Designing a small binder for a Leviviricetes coat protein

An arginine stands on a strand of this Leviviricetes coat protein, with an aspartate and a lysine for neighbours. The site runs from this charged patch across small polar and hydrophobic side chains to the surrounding loops. Facing it is a helical minibinder of 90 residues.

Target sequence: MSITLNSKVFAKTSNVGPTSILLTTRSRGITLPDTILLDHRTKKNPVEAGSVNAIHKISIQRTFINADGVVKVGGVALTFDIPDDMDQTNIDAMYADMKDYQSSAMTERTANTAALLSGVIE

Starting binder: SLRDKFFQLVKDFDASTDFDERQQLIQQEQQVINQIRDEYQEGVEALEDADSPASYDAADQLYDQGLDLVTKLQIEMDAHAAINAEDASN

In silico complex, binder last:
Amino acid sequence: MSITLNSKVFAKTSNVGPTSILLTTRSRGITLPDTILLDHRTKKNPVEAGSVNAIHKISIQRTFINADGVVKVGGVALTFDIPDDMDQTNIDAMYADMKDYQSSAMTERTANTAALLSGVIE
Amino acid sequence: SLRDKFFQLVKDFDASTDFDERQQLIQQEQQVINQIRDEYQEGVEALEDADSPASYDAADQLYDQGLDLVTKLQIEMDAHAAINAEDASN
């Protein structure tokens, strides 16, 4: 199994759990991997007794070496938290808003990810 | 602690130049990762068995903590496996 993102091939390297896998690219070298974690689980809804939510996480990790020579890992993730009775129309609307924020609304309110990461609320 | 044991194995891998010794260290790294995963899973199951809204929130948080830690350790071990496989090819 492999996925190509931005001309980098991420190939499955391990299972992290029964419903989770890691895909890895080593395009920057063996010691500087970029990874995709795919994780799928359920959780009981704490607000509604008997309700179950599906949790799906797509997480990108990037290994880097800081100015002091210390190896560190940063990440960015998308998580779906879906009640078992949520229909596809509502799921698609939420995801469309997330995509639009990243492409359209972000451009109007912030110039790039650095502005978003400054933590200034407008 | 298991986390301390894992990082000692990492140091031992970095100090070793022997392929068979490194393979044994990688196996031990995976065993420690599996033990850490099992401990988090036991904790998650215990909180879910308590069957309350607060214990479900705690189980969710503990799951994410375990997933994050296990993922980081697995990334480290996978790199060691890749290094040793490259050395065997040379």
């Amino acid at each position: 199994m492999s996925i190509t993102l931005n001309s980098k091939v991420f190939a499955k390297t391990s299972n992290v759990g029964p419903t989770s896998i890691l895909l890895t690219t080593r395009s920057r070298g063996i010691t500087l991997p970029d990874t995709i974690l795919l994780d799928h689980r359920t959780k009981k809804n704490p607000v509604e007794a008997g309700s179950v939510n599906a949790i799906h996480k797509i997480s990108i990790q990037r290994t880097f070496i800081n100015a002091d020579g210390v190896v560190k890992v940063g990440g960015v993730a998308l998580t779906f938290d879906i009640p078992d009775d949520m229909d596809q129309t509502n799921i698609d609307a939420m995801y469309a808003d997330m995509k639009d924020y990243q492409s359209s609304a972000m451009t109007e309110r912030t110039a790039n990810t650095a502005a978003l990461l400054s933590g200034v609320i407008e | 602690s298991l986390r301390d044991k894992f990082f000692q194995l990492v140091k031992d891998f970095d100090a070793s130049t022997d392929f068979d010794e490194r393979q044994q260290l990688i196996q031990q790294e995976q065993q420690v990762i599996n033990q850490i995963r099992d401990e988090y899973q036991e904790g998650v199951e215990a909180l879910e068995d308590a069957d309350s809204p607060a214990s479900y929130d705690a189980a969710d948080q503990l799951y994410d903590q375990g997933l994050d830690l296990v993922t980081k350790l697995q990334i480290e071990m996978d790199a060691h496996a890749a290094i040793n496989a490259e050395d065997a090819s040379n």

Every structure and effect on binding described here comes from computer prediction, and none has been measured.

The binder's third helix supplies most of the starting interface. Its Asp60 and Asp64 form salt bridges with that arginine, target Arg41, while farther along Asp78 hydrogen-bonds to target Thr13, Ser14 and Arg26. All mutations are in the binder, and each mutant is compared with the parent sequence, meaning the best design so far.

Problem: What happens when mutant 1 changes aspartate 64 to asparagine and lysine 72 to glutamine?

Solution: Predicted affinity increases, and this becomes the parent sequence. Neutral Asn64 replaces the salt bridge to target Arg41 with a hydrogen bond, while position 72 has no lasting contact before or after. Binder Ala82 gains contact with target Ile30, but Asp60 loses its bridge to target Lys43. A charge at 64 seems dispensable, though the contacts do not explain the gain.

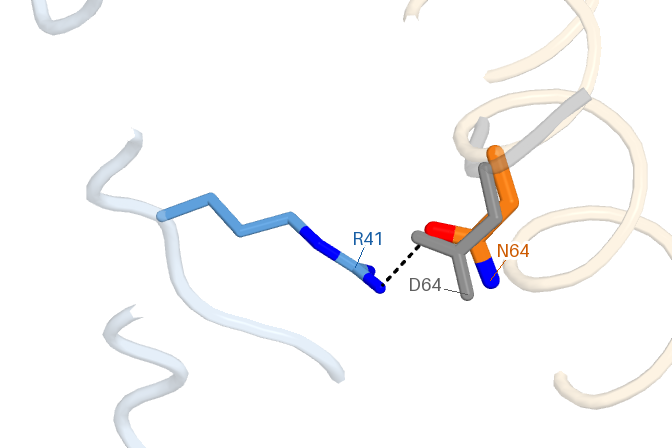
Aspartate 64 to asparagine beside target Arg41, with the old side chain gray, the new one orange and target residues blue. In every panel, a dashed line is a polar contact in that particular model; the text follows the consensus of the predictions, so the two can differ.

Problem: How does mutant 2 fare, with glutamate 48 to lysine and valine 70 to isoleucine?

Solution: Predicted affinity decreases sharply. Ile70 rests against target Val16 as valine did. Glu48 grazed target Thr42 and Lys44, whereas Lys48 makes no stable contact, and binder Pro53 and Tyr56 both leave target Pro46. Repulsion from target Lys44 may loosen this end, although the bulkier isoleucine could contribute.

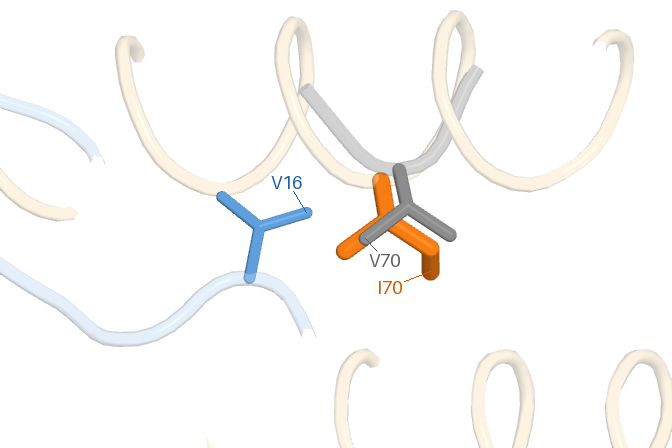
Valine 70 to isoleucine beside target Val16.

Problem: Mutant 3 takes glutamine 74 to phenylalanine and alanine 79 to glutamate. What follows?

Solution: Predicted affinity increases, and both mutations are kept. Gln74 lay against target Ser14 and Leu22; Phe74 covers Ser14 and Val16, which binder Val70 relinquishes. Ala79 only brushed target Arg26 and Ile30, while the longer Glu79 reaches Thr31. Binder Asp78 also settles against target Thr13. An aromatic ring plausibly shields the valine from water, but either mutation could supply the gain.

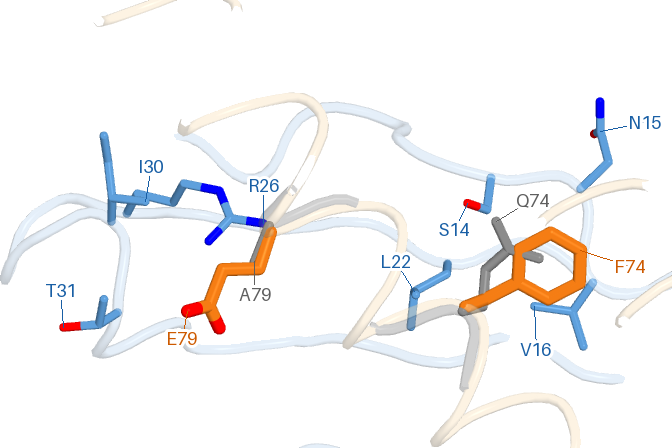
Glutamine 74 to phenylalanine and alanine 79 to glutamate, with target Ser14, Val16, Leu22 and Thr31.

Problem: What do tyrosine 63 to lysine and asparagine 64 to tryptophan do in mutant 4?

Solution: There is a large decrease in predicted affinity, and the binder can no longer be placed reliably. In the parent sequence, Tyr63 hydrogen-bonds to target Asp39 and lies against Arg41, which Asn64 also bonds. Putting a positive charge and a bulky ring beside that arginine probably disrupts the arrangement.

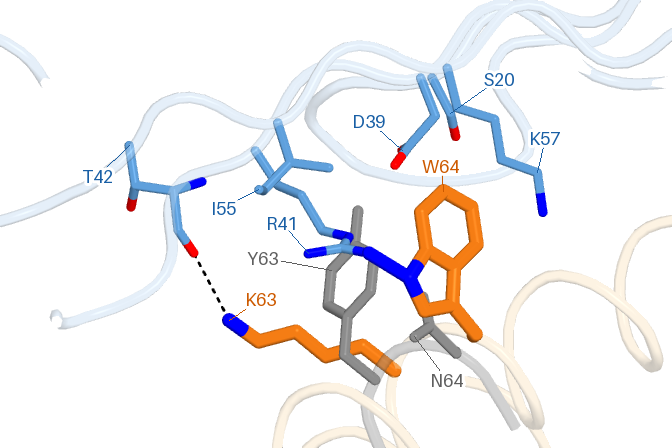
Tyrosine 63 to lysine and asparagine 64 to tryptophan near target Asp39 and Arg41.

Problem: Mutant 5 carries aspartate 57 to arginine and alanine 82 to serine. Which way does it go?

Solution: Predicted affinity decreases steeply. Position 57 just grazes target Pro46 either way, while Ser82 keeps alanine's contact with target Ile30 but loses Arg26. The binder shifts, breaking hydrogen bonds from Asn64 to target Arg41 and from Asp78 to target Thr13. Added positive charge near the target's lysines is one possible cause.

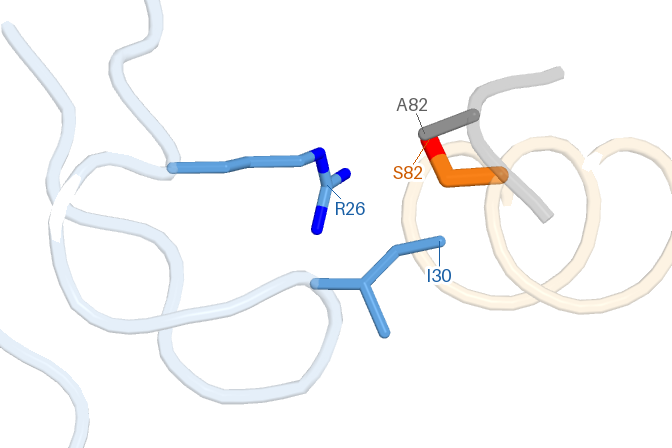
Alanine 82 to serine beside target Arg26 and Ile30.

Problem: What comes of glutamine 41 to glutamate and methionine 77 to alanine in mutant 6?

Solution: Predicted affinity increases, making this the parent sequence. Binder position 41, on the second helix, skims target Pro18 before and after, and Ala77 gives up methionine's faint contact with target Ser14. Binder Asp60 regains its salt bridge to target Lys43. Extra negative charge may suit this basic site, but the local contacts explain little.

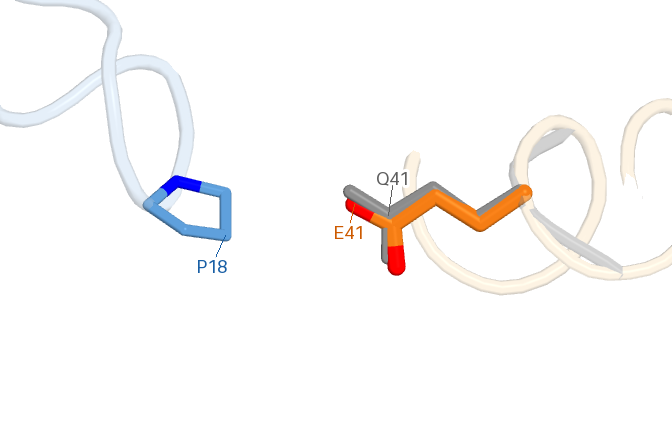
Glutamine 41 to glutamate beside target Pro18.

Problem: How does mutant 7 respond to tyrosine 56 to phenylalanine and aspartate 78 to glutamine?

Solution: A large decrease in predicted affinity follows. Phe56 stays against target Lys44 and Pro46 but loses Asn45. Gln78 still bonds to target Ser14 and Arg26, and now to the backbone of Thr13. Binder Asp60 loses its bridge to target Lys43. With so much preserved, the missing charge at 78 is a suspect, though the tyrosine's hydroxyl is gone too.

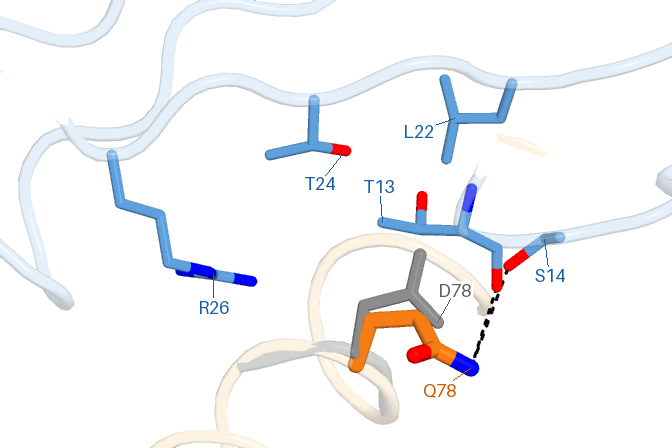
Aspartate 78 to glutamine among target Thr13, Ser14 and Arg26.

Problem: Mutant 8 combines aspartate 60 to glutamine with isoleucine 83 to leucine. What is the effect?

Solution: Predicted affinity decreases greatly. Gln60 still leans on target Lys43 but cannot form aspartate's salt bridges to it and Arg41, and binder Asn64 also lets go of that arginine. Leu83 fits more closely against target Ile30 than isoleucine did, which apparently cannot make up for the lost charge pairing.

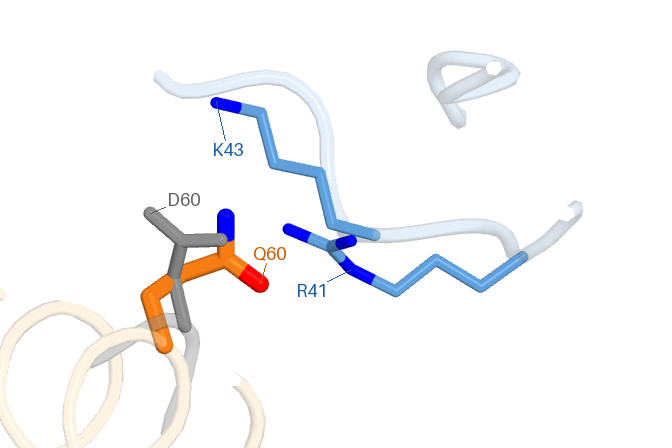
Aspartate 60 to glutamine beside target Arg41 and Lys43.

Problem: And mutant 9, with aspartate 60 to serine and leucine 67 to isoleucine?

Solution: Here predicted affinity decreases sharply. Ser60 offers a hydrogen bond to target Arg41 in place of the salt bridges. Branched Ile67 meets target Val16, leaving leucine's partners, Leu37 and Asp39. Binder Tyr63 gains a bond to target Ser20, but Asn64 loses target Arg41 and Asp78 its bond to target Thr13. Both charge and shape may be at fault.

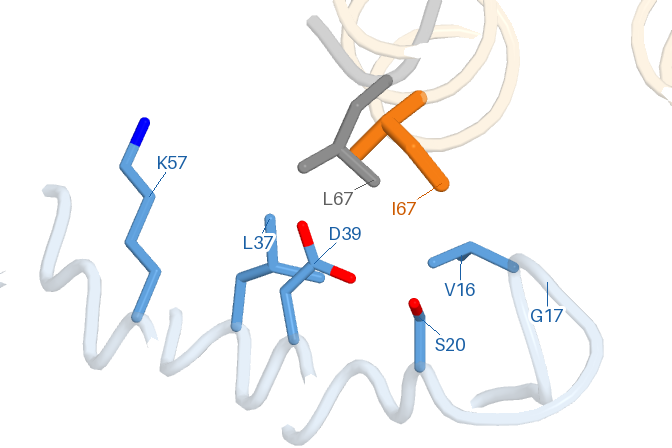
Leucine 67 to isoleucine among target Val16, Leu37 and Asp39.

Problem: What results from aspartate 78 to leucine and alanine 82 to glutamate in mutant 10?

Solution: The decrease in predicted affinity is large, and the model finds no trustworthy arrangement. Leucine's side chain cannot hydrogen-bond to target Thr13 and Ser14 as aspartate's does. Glutamate may also be too large for alanine's place against target Arg26 and Ile30.

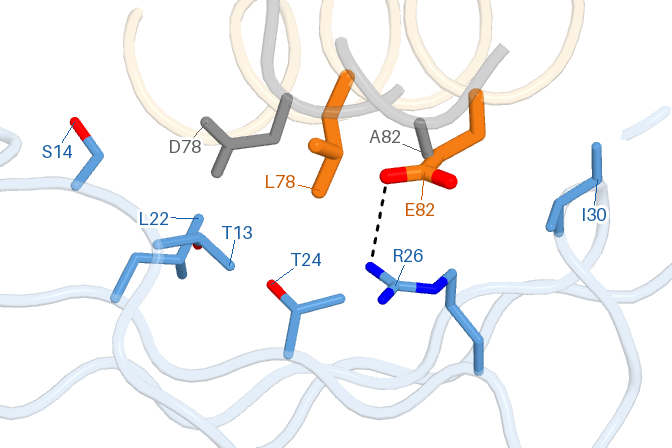
Aspartate 78 to leucine and alanine 82 to glutamate near target Thr13, Ser14, Arg26 and Ile30.

Problem: Mutant 11 changes isoleucine 26 to leucine and tyrosine 56 to aspartate. How does it compare?

Solution: Predicted affinity is essentially unchanged, so the parent sequence stays. Binder position 26 remains clear of the target. Asp56 trades the ring's contact with target Lys44, Asn45 and Pro46 for a salt bridge to Lys44, which binder Asp51 also engages. Binder Pro53 leaves target Pro46, and Asp60 leaves target Lys43. The gains and losses seem to cancel.

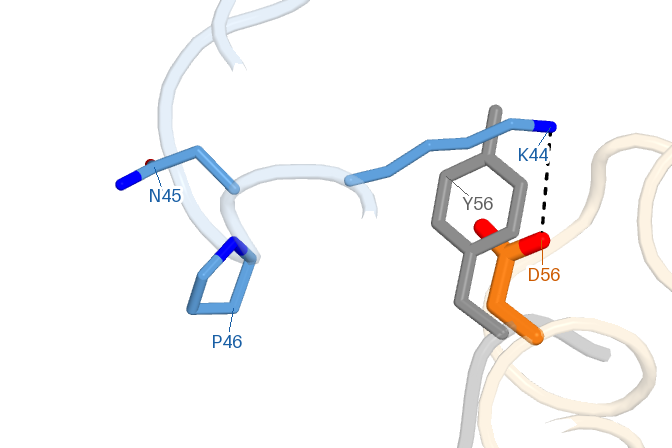
Tyrosine 56 to aspartate beside target Lys44, Asn45 and Pro46.

Problem: What if aspartate 60 to asparagine accompanies aspartate 78 to asparagine, as in mutant 12?

Solution: Predicted affinity decreases by a wide margin. Asn60 hydrogen-bonds to target Arg41 but forms no salt bridges. Asn78 retains the hydrogen bonds to target Thr13, Ser14 and Arg26, while sitting less snugly on Thr13. Because asparagine nearly matches aspartate in shape, the result suggests that charge matters at one or both positions.

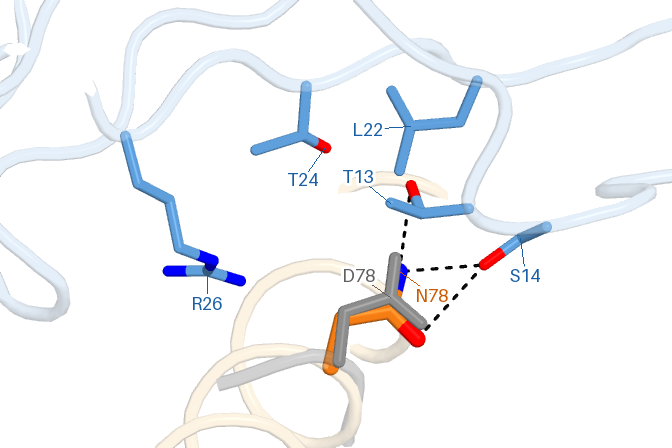
Aspartate 78 to asparagine among target Thr13, Ser14 and Arg26.

Problem: Where do asparagine 64 to valine and glutamate 79 to threonine take mutant 13?

Solution: They bring a steep decrease in predicted affinity. Val64 cannot hydrogen-bond to target Arg41 and hardly reaches it. Thr79 exchanges contact with target Thr31 for a bond to Arg26. Losing a polar partner and a negative charge could both hurt, and these branched side chains also tend to destabilize helices.

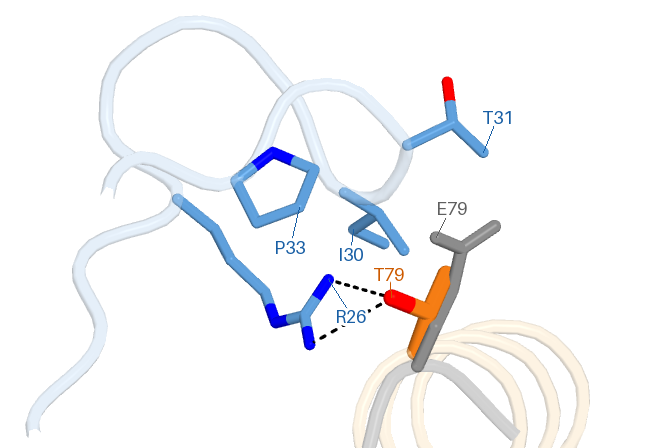
Glutamate 79 to threonine near target Arg26 and Thr31.

Problem: Mutant 14 has leucine 67 to methionine and phenylalanine 74 to tryptophan. What happens?

Solution: Predicted affinity decreases. Met67 keeps target Leu37 but swaps Asp39 for Val16, and Trp74 covers target Ser14 and Val16 as phenylalanine did. Binder Asp78 gains a salt bridge to target Arg26 but loses its bond to Thr13, and the bond from binder Arg37 to the target Val16 backbone breaks, as does the bridge to target Lys43. The longer side chains may crowd the valine.

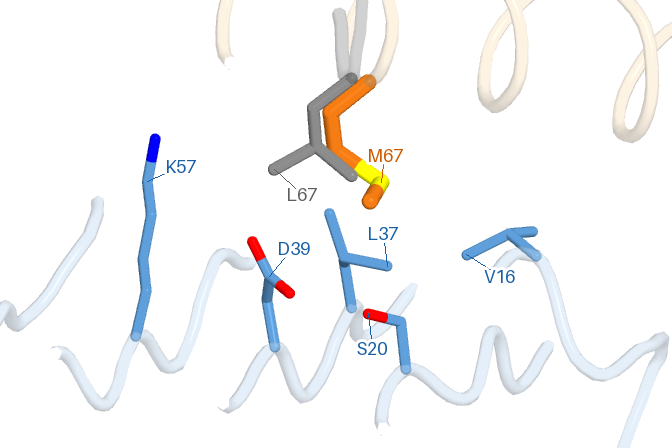
Leucine 67 to methionine among target Val16, Leu37 and Asp39.

Problem: What is the result of valine 70 to alanine and aspartate 78 to proline in mutant 15?

Solution: Predicted affinity decreases drastically, leaving the binder's position uncertain. Val70 had only marginal contact with target Val16, so proline is the likelier cause. It removes the side chain that bonds to target Thr13 and Ser14, and it tends to kink a helix.

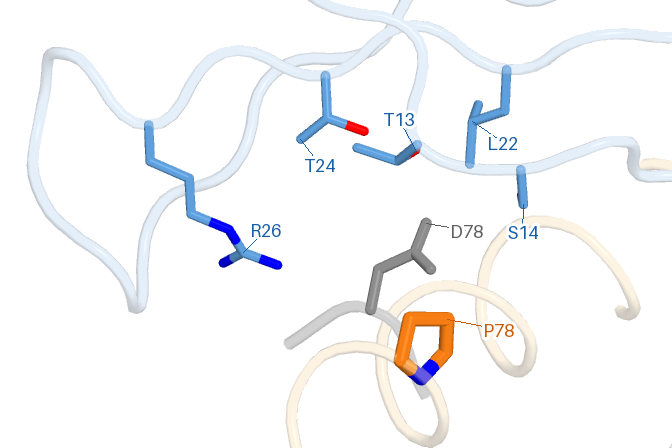
Aspartate 78 to proline near target Thr13, Ser14 and Arg26.

Problem: How do proline 53 to isoleucine and tyrosine 63 to glycine affect mutant 16?

Solution: The outcome is a large decrease in predicted affinity. Ile53 loses proline's contact with target Pro46. Gly63 has no side chain to bond to target Asp39 and scarcely meets Arg41. Farther off, binder Asp78 bridges to target Arg26 but loses its bonds to Thr13 and Ser14. An empty space and a more flexible helix could explain such widespread change.

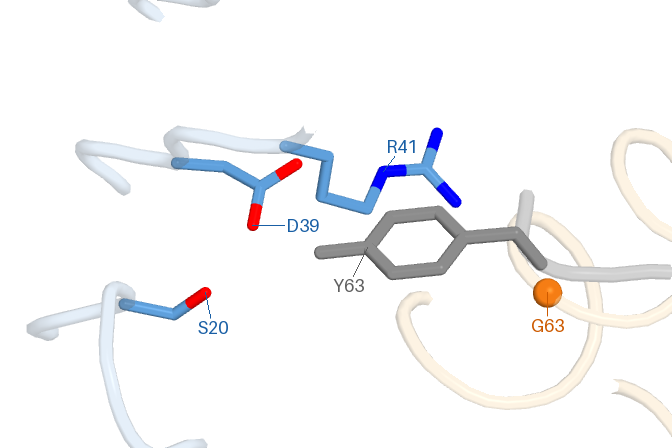
Tyrosine 63 to glycine beside target Asp39 and Arg41.

Problem: What does mutant 17 make of isoleucine 75 to phenylalanine and alanine 82 to methionine?

Solution: Predicted affinity decreases sharply. Phe75 adds target Pro33 to isoleucine's contact with Thr35, and Met82 keeps target Arg26 and Ile30. Yet binder Asp78 trades its bond to target Thr13 for a bridge to Arg26, and distant Pro53 leaves target Pro46. The extra bulk perhaps tilts the helix.

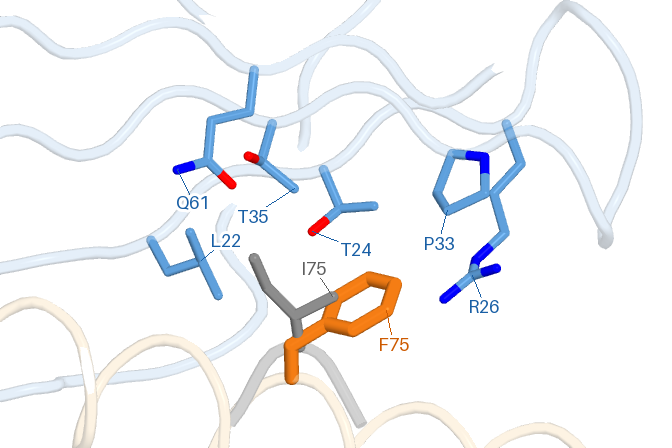
Isoleucine 75 to phenylalanine near target Pro33 and Thr35.

The best design overall is mutant 6, with a confidently modelled interface and a large increase in predicted affinity over the start. It carries Glu41, Asn64, Gln72, Phe74, Ala77 and Glu79.

Final binder: SLRDKFFQLVKDFDASTDFDERQQLIQQEQQVINQIRDEYEEGVEALEDADSPASYDAADQLYNQGLDLVTQLFIEADEHAAINAEDASN

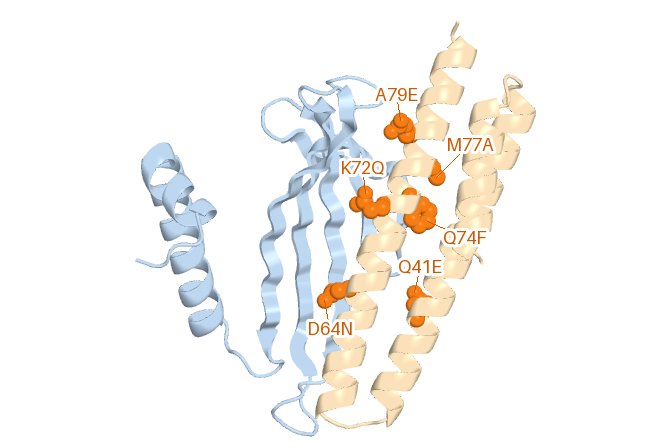
The final complex, with the target pale blue, the binder pale orange and side chains that differ from the start as orange spheres.

Since every mutant pairs two mutations, the preferences of single positions are inferences. The predictions favor a helix anchored by aspartates: Asp60 facing target Arg41 and Lys43, and Asp78 facing target Thr13, Ser14 and Arg26. Every mutant that replaces either has much lower predicted affinity, even when hydrogen bonds survive.

Between those anchors, the predictions favor Tyr63 against target Asp39 and Arg41, a small polar residue such as Asn64 beside that arginine, Leu67 on target Leu37, and Phe74 over target Ser14 and Val16. Toward the loops, they favor Ile75 on target Thr35, Glu79 on target Thr31 and a small Ala82 against target Arg26 and Ile30. Position 56 appears more flexible, accepting either tyrosine or aspartate beside target Lys44.

They weigh against added positive charge near the target's lysines and arginines, extra bulk where the helix already fits, and proline or glycine in place of its contact residues.